# Shaping a minibinder against a DinB family protein

A phenylalanine offers its aromatic ring from a loop of the target, a DinB family protein from Bacteroidota. A neighbouring helix and a second loop bearing a lysine complete the site.

Target sequence: MKEQYLWVQESRNALFNYCKSISAKDLLNENSSFGIGGSIRNLLVHIANTYEAWIAIRGLNKNLVFTEYDSIKTIEDMIILFDRIDDYVLEFISRYENSSLLLIRIDVKGVEKDIEPSKLIFHVMTHEFHHKGQILSISRHLGYVPVDTDIIRF

Starting binder, 79 residues: SPLMIIANRAREIIVAGSNTPESLERLRQTIDQAMEQAKEDGDEEAQRLIARAQAILDSGADDAIMKIYLLAGMYVIDD

Here is the predicted structure of the unmutated complex.
């Protein structure tokens, strides 16, 4: 779990460094029909909301108010948000990586299941990569040239 | 969606720190309105989740508003 999340963080850091070259106006531009909310900012916050929902609430039983789109306006705000997300993920990994027989009872749209912790975090990490693809596509439509944000980069 | 309206009302109460009979009544009215909309839409999944929100509110639990917020908010966030 921990090593795979470190690889995801490396990919995210590449994405954030790329997003530093995108104007604040273009980060907030909602003219895209891609994904939830239509802008790069909204999709990045949506990724964070998914970590809040699956890792913090379902995985760690925390009570929280989801991060609002309008509370995040800059890539600096986004980096601070994802420092908090990393704290949740590292707590989750610490709790579960050596407790392999524990299952997590979750409820999704009224359906209850017992899920392996590794499957739960893998679900959220792959969801992040899905929306990363949409973010890069939006930036290209806005006239930017996407950088490589794969797990293996040269 | 009808669950987004519930999530927004519950968030308002949580953020205000105001767990009053008046705010609970507004939340109850919001849940009732959301159920009517889900029935009009023929959305059976939303109807089941809104019924759970109603049951949580009716339970009188101290954390009912937070539980309702999380129930509705996660449904809105789930893809």
């Amino acid at each position: 779990m921990k090593e795979q999340y470190l690889w995801v963080q490396e990919s995210r850091n590449a994405l954030f460094n790329y997003c530093k070259s995108i104007s604040a106006k273009d980060l907030l531009n909602e003219n895209s029909s891609f994904g939830i909310g239509g802008s790069i900012r909204n999709l990045l916050v949506h990724i964070a909301n998914t970590y809040e929902a699956w890792i913090a609430i379902r995985g760690l039983n925390k009570n929280l108010v989801f991060t609002e789109y309008d509370s995040i306006k800059t890539i600096e705000d986004m980096i601070i948000l994802f420092d908090r997300i990393d704290d949740y993920v590292l707590e989750f990994i610490s709790r579960y990586e050596n407790s392999s027989l524990l299952l997590i009872r979750i409820d999704v749209k009224g359906v209850e299941k017992d899920i392996e912790p590794s499957k739960l975090i893998f679900h959220v990490m792959t969801h992040e990569f899905h929306h990363k693809g949409q973010i890069l596509s939006i930036s290209r439509h806005l006239g930017y040239v996407p950088v490589d944000t794969d797990i293996i980069r040269f | 969606s009808p669950l987004m309206i519930i999530a927004n009302r519950a968030r308002e109460i949580i953020v205000a720190g105001s767990n009053t009979p008046e705010s609970l009544e507004r939340l109850r009215q919001t849940i009732d309105q959301a159920m009517e909309q889900a029935k009009e839409d023929g959305d059976e999944e939303a109807q089941r989740l809104i019924a759970r929100a109603q049951a949580i509110l009716d339970s009188g639990a101290d954390d009912a508003i937070m539980k309702i917020y999380l129930l509705a908010g996660m449904y809105v966030i789930d893809d």

Every structure and outcome here is computed, and binding has not been measured. Replacements always refer to the binder, and each variant is built on and compared with the baseline, the best design so far.

## Helices 1, 3 and 4 against the target's loops

The first variant combines R11H, M74E and D79L. Binder Arg11 rests on target Val65 and pairs with Glu68, Met74 covers target Ile57, Arg58 and Phe66, and Asp79 grazes target Lys109. It is predicted to bind far worse, with no reliable placement. Losing a salt bridge while putting charge on a largely nonpolar patch may explain this.

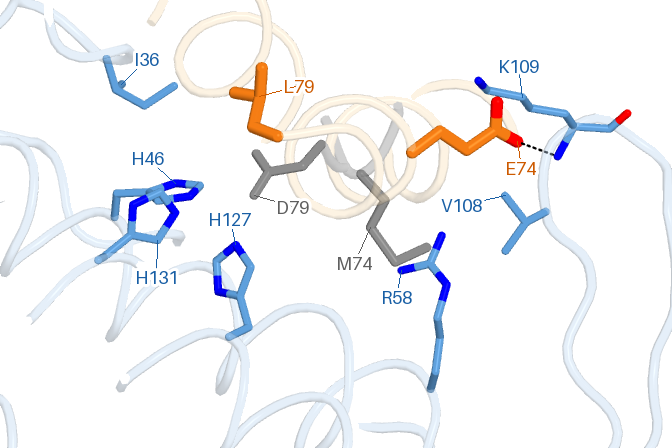
M74E and D79L near target Arg58 and Lys109, with old side chains gray, new ones orange and target residues blue. Here and below, any dashes link polar atoms that lie close in one sampled model; the discussion ignores those that don't recur across predictions.

Next come R11I, E45P, L49V and D79S, replacing the partner of target Glu68 and three residues beside target Lys109. Predicted binding is worse. The binder shifts: Ile11 meets target Asn63 and Val65, while Pro45 and Val49 make no lasting contact. Helix 3 appears to lose its hold.

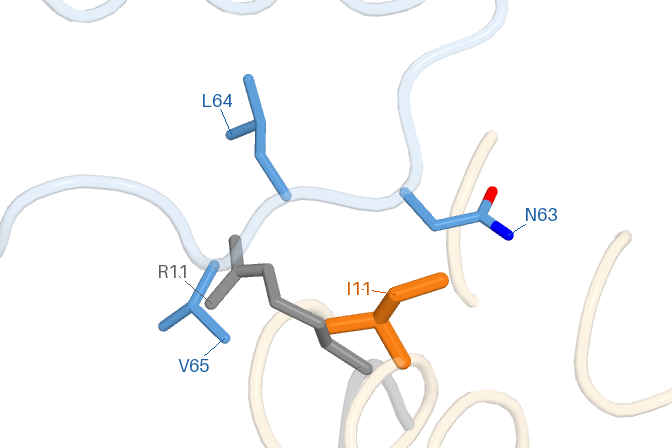
R11I by target Asn63 and Val65, with the old binder overlaid on the new pose.

R11K, M66V and D78I alter the salt bridge to target Glu68, the packing on target Asn63 and the salt bridge to target Arg58, respectively. The set is predicted to destabilize the complex greatly. No dependable pose emerges, although isoleucine clearly cannot supply aspartate's charge.

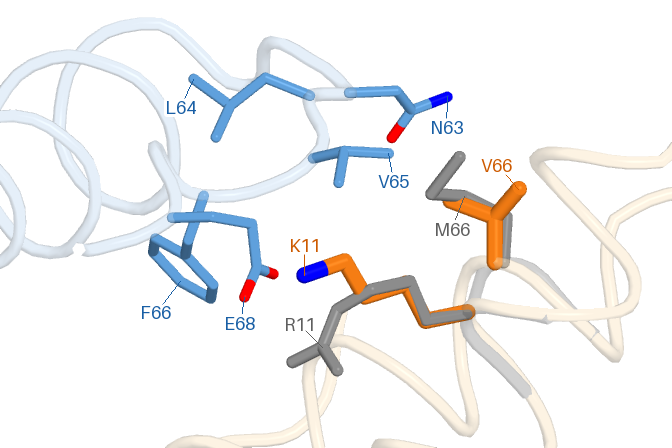
R11K and M66V by target Asn63 and Glu68, overlaid on the earlier pose.

In I6V, L70I, M74T and D79N, the main contacts at stake are those of binder Leu70, on target Ile57 and Asn63, and of Met74 beside it. Ile6 has no regular partner. Modelled binding is much worse and the placement uncertain, so no contact identifies the cause.

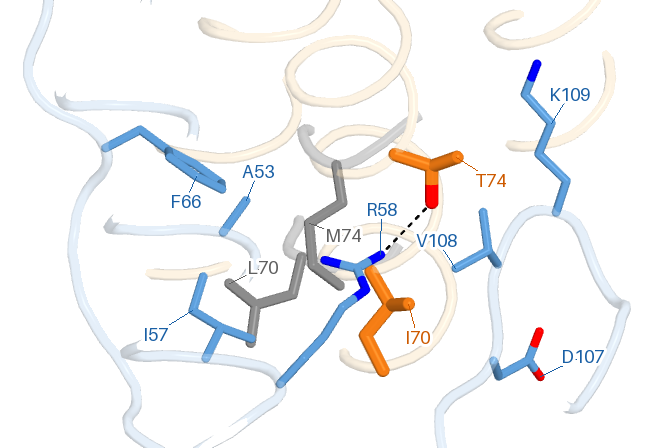
M74T and L70I near target Ala53, Ile57 and Phe66.

M74T, I77T and D79S all lie toward the binder's end, where Ile77 touches target Asn49 and shares target Phe66 with Met74. This variant is predicted to bind far worse and finds no clear position. A small, polar residue at 77 may cover the ring poorly.

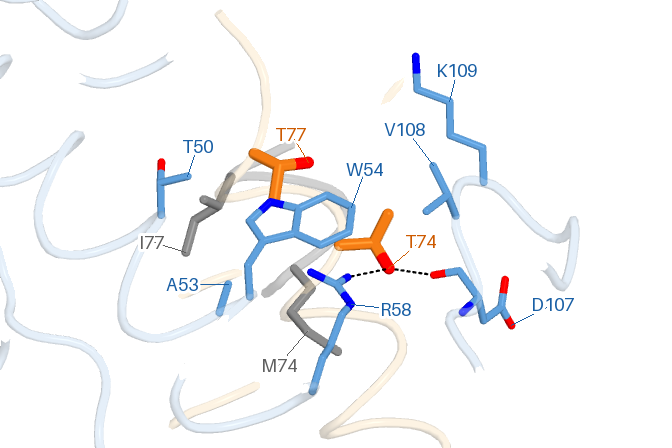
M74T and I77T near target Thr50, Ala53 and Trp54.

## Around the target's Val65 and Phe66

R11P, I14R, Y69W and I77L surround the phenylalanine loop. Binder Tyr69 lies on target Val65 and Phe66 and hydrogen-bonds to the latter's backbone, while Ile14 brushes target Val65. The prediction is a strongly destabilized complex of uncertain geometry. Proline may disrupt helix 1, and tryptophan lacks tyrosine's hydroxyl.

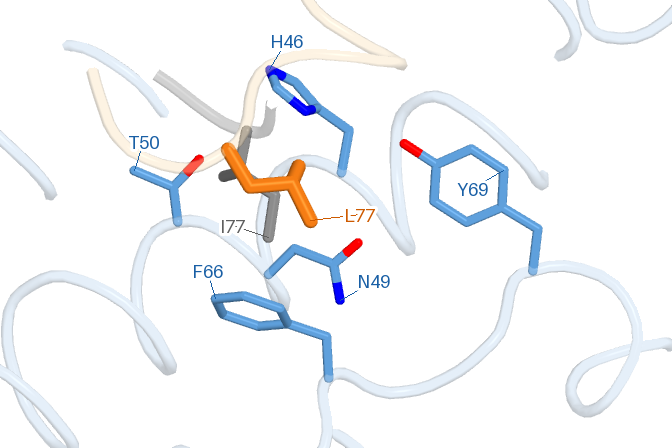
I77L beside target Asn49 and Phe66.

R11Y, E45W and Y69I replace partners of target Glu68, Lys109 and Phe66, respectively. Binding is expected to be far worse, and the binder cannot be placed reliably. The new side chains are hydrophobic, but that probably cannot substitute for a matched charge and a backbone hydrogen bond.

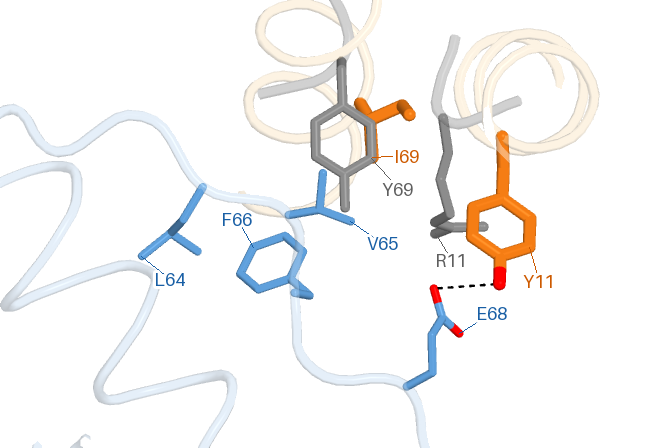
R11Y and Y69I by target Val65, Phe66 and Glu68.

## Between the target's helix and lysine loop

With R52V, M74T and D79N, the changes reach binder Arg52, which pairs with target Asp107, as well as Met74 on the target's helix and the peripheral Asp79. The variant is predicted to bind much worse. Without a trustworthy pose, contacts cannot explain why.

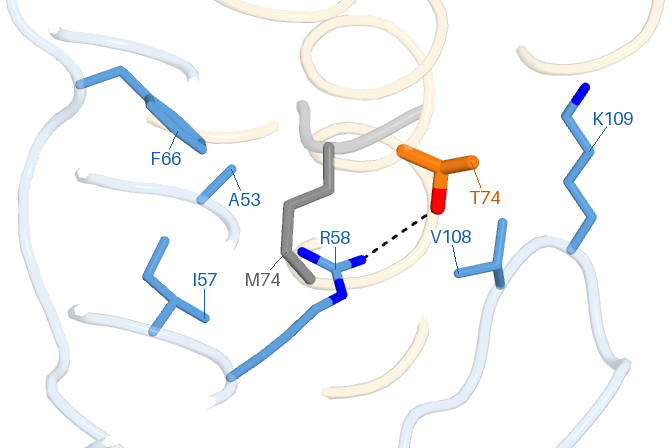
M74T among target Ala53, Ile57 and Arg58.

L49E, M66L and I77T exchange hydrophobic residues lying against target Lys109, Asn63 and Phe66, respectively. Predicted stability falls sharply, leaving the pose unresolved. Added polarity at 49 or 77 could be responsible, since even lysine offers a nonpolar stem for packing.

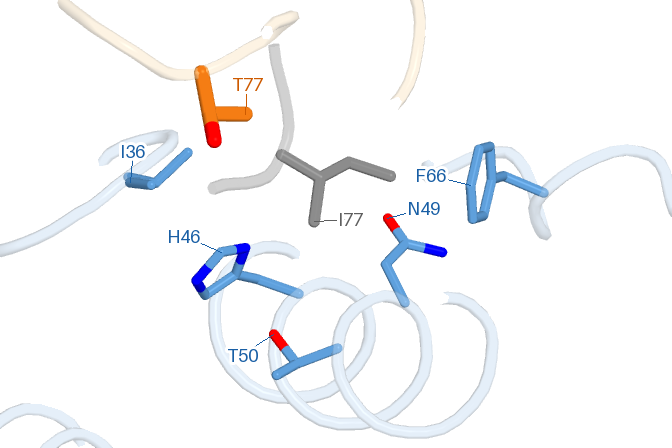
I77T near target Asn49 and Phe66, overlaid on the earlier pose.

L70S, M74L and D78Q run along the face of helix 4 that meets target Ile57 and Arg58. Together they are predicted to destabilize the complex. Leu74 still packs, against target Ala53, Ile57 and Arg58, but Ser70 only skims target Ile57 and Gln78 forms no salt bridge. Either loss could account for the result.

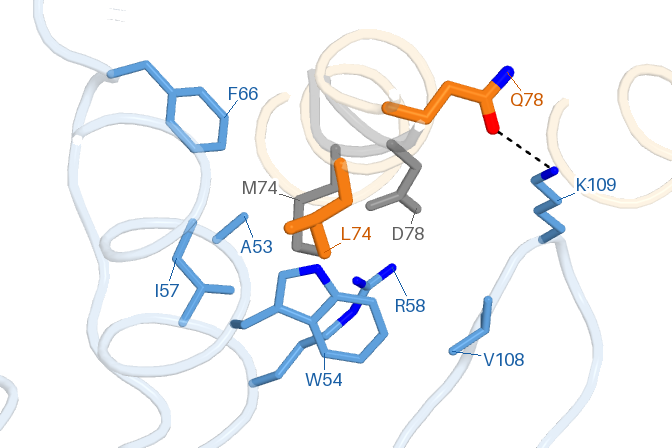
M74L and D78Q near target Ala53, Ile57 and Arg58.

E12K, L24V and M74T change two residues without lasting target contacts, plus the methionine covering target Ile57, Arg58 and Phe66. This variant is predicted to bind better, and all three replacements enter the baseline. Thr74 sits against target Ala53 and Ile57, where a compact side chain may fit well. Its own contribution is not isolated, but the earlier failures containing M74T evidently depend on the accompanying replacements.

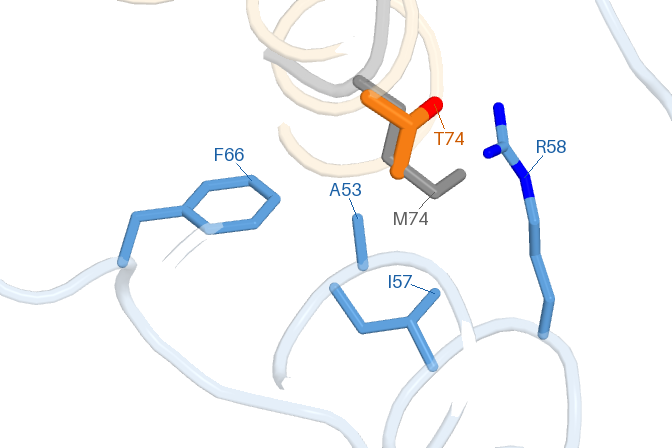
M74T beside target Ala53, Ile57, Arg58 and Phe66.

## The flanking helices and the middle of helix 4

R11A, E45V, L49I and R52V act on both flanks, where the old residues engage target Val65 and Glu68 on one side and Asp107, Lys109 and Gly110 on the other. Far worse binding is predicted. The binder docks differently, and of these four positions only Ala11 keeps a contact, with target Val65. The flanks may jointly set the orientation.

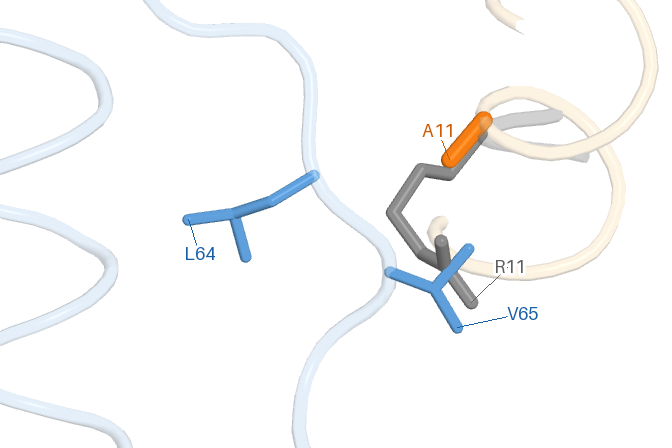
R11A by target Leu64 and Val65, with the old binder overlaid on the new pose.

I14Y, Y69I and D78W replace a light contact with target Val65, the tyrosine on target Phe66, and an aspartate that now bonds to both Trp54 and Arg58 of the target. The complex is predicted to be greatly destabilized, with no convincing pose. Removing the polar groups at 69 and 78 is a plausible cause.

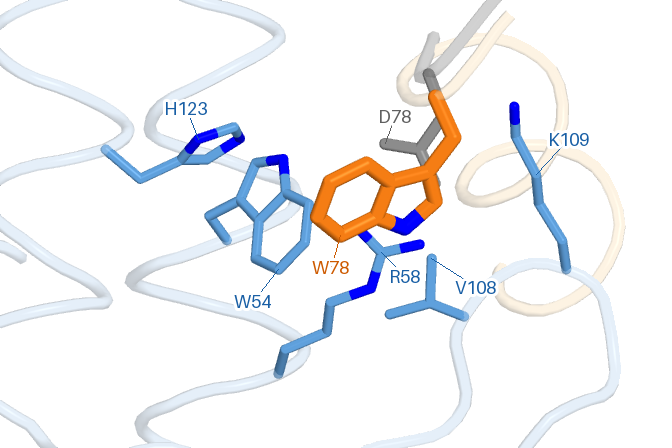
D78W near target Trp54 and Arg58, overlaid on the earlier pose.

Another variant carries I14H, L49V, G73N and I77M. Binder Gly73 just reaches target Phe66, next to Ile77, while Ile14 and Leu49 lie by the two target loops. It is predicted to bind far worse. Asn73 and Met77 both meet the ring, but Thr74 leaves target Ala53. Extra bulk at 73 may unseat helix 4.

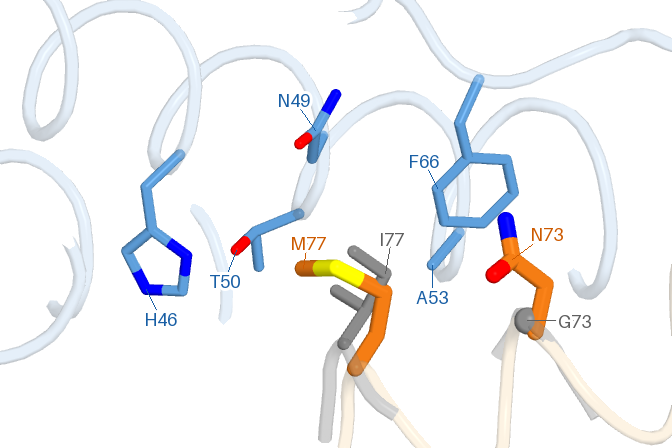
I77M and G73N around target Asn49, Ala53 and Phe66.

R52V, M66Q and G73A change the neighbours of target Asp107, Asn63 and Phe66, respectively. Computed binding is much worse, despite new contacts: Gln66 hydrogen-bonds to the backbone of target Leu64, and Ala73 presses on the ring. Meanwhile, the salt bridge at 52 disappears, Leu70 leaves target Asn63, and Thr74 again leaves target Ala53. This also fits crowding at 73, without proving it.

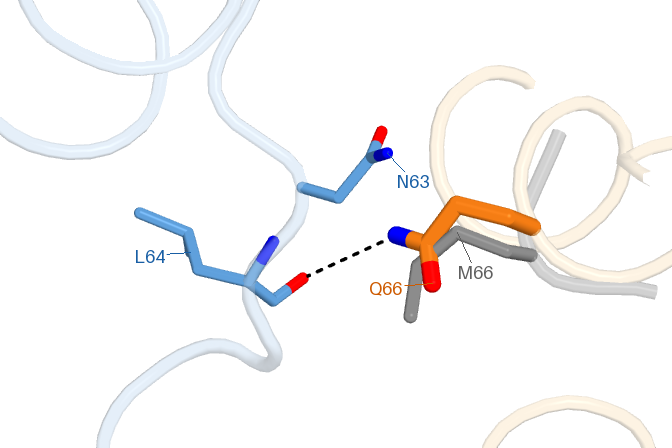
M66Q beside target Asn63 and Leu64.

R11S, R52D and I77L replace the two arginines paired with target Glu68 and Asp107, along with the isoleucine on target Asn49 and Phe66. This combination is predicted to bind far worse, and where the binder sits is unclear. Charge may be part of the reason, since serine cannot form a salt bridge and binder Asp52 could repel target Asp107.

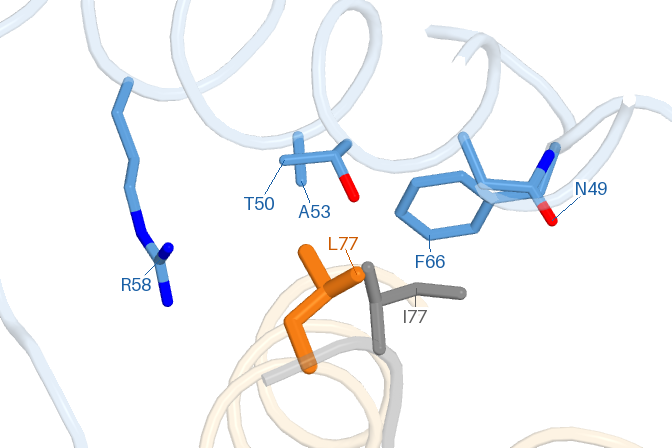
I77L near target Asn49, Ala53 and Phe66, overlaid on the earlier pose.

Among R9E, R52L, Q54R and I68V, only the replacement of Arg52, paired with target Asp107, affects a persistent contact. The set is predicted to stabilize the complex and is carried forward. Leu52 merely brushes target Gly110, and Glu45 stops packing on target Lys109, but Leu71 now reaches that lysine and Thr74 gains target Phe66. Helix 4 may sit more snugly, though no single replacement can take the credit.

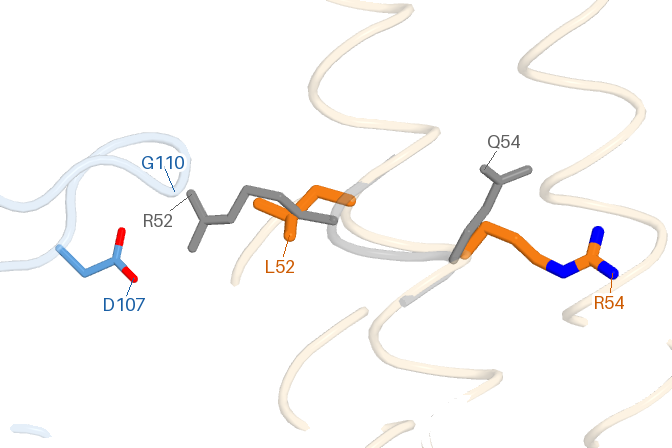
R52L and Q54R near target Asp107 and Gly110.

## What the target wants from a binder

The best design overall carries R9E, E12K, L24V, R52L, Q54R, I68V and M74T. It is predicted to bind far better than the start, with a confidently modelled interface.

Final sequence: SPLMIIANEARKIIVAGSNTPESVERLRQTIDQAMEQAKEDGDEEAQRLIALARAILDSGADDAIMKVYLLAGTYVIDD

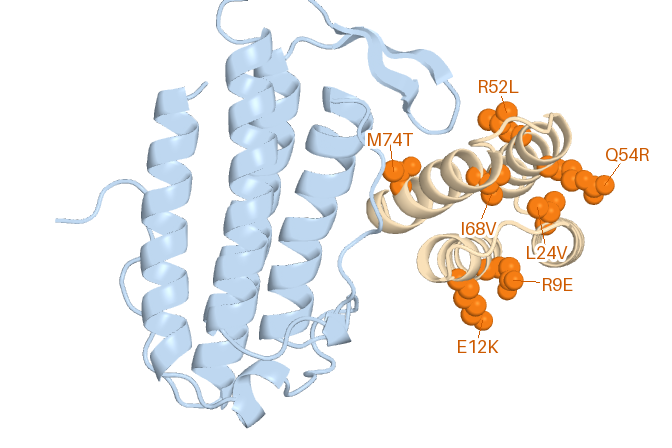
The final complex, with the target pale blue, the binder pale orange and side chains that differ from the start as orange spheres.

The predictions favor an interface carried by binder helix 4. Tyr69 offers a ring and a hydrogen bond to target Phe66, while hydrophobic Met66, Leu70 and Ile77 cover target Asn63, Ile57 and Phe66. Compact Thr74 fits against target Ala53, and Gly73 probably leaves room for the target's ring.

At the edges they favor complementary charges: binder Arg11 with target Glu68, Asp78 with target Arg58, and Glu45 with target Lys109. Binder Leu49, Leu71 and Tyr75 pack around that lysine, and Arg48 bonds to its backbone. The salt bridge to target Asp107 is dispensable, at least in the final combination.

They disfavor combinations that enlarge Gly73, put small polar residues at 70 or 77, or remove Arg11, Tyr69 or Asp78. Because every variant changes several residues, each of these preferences remains an inference.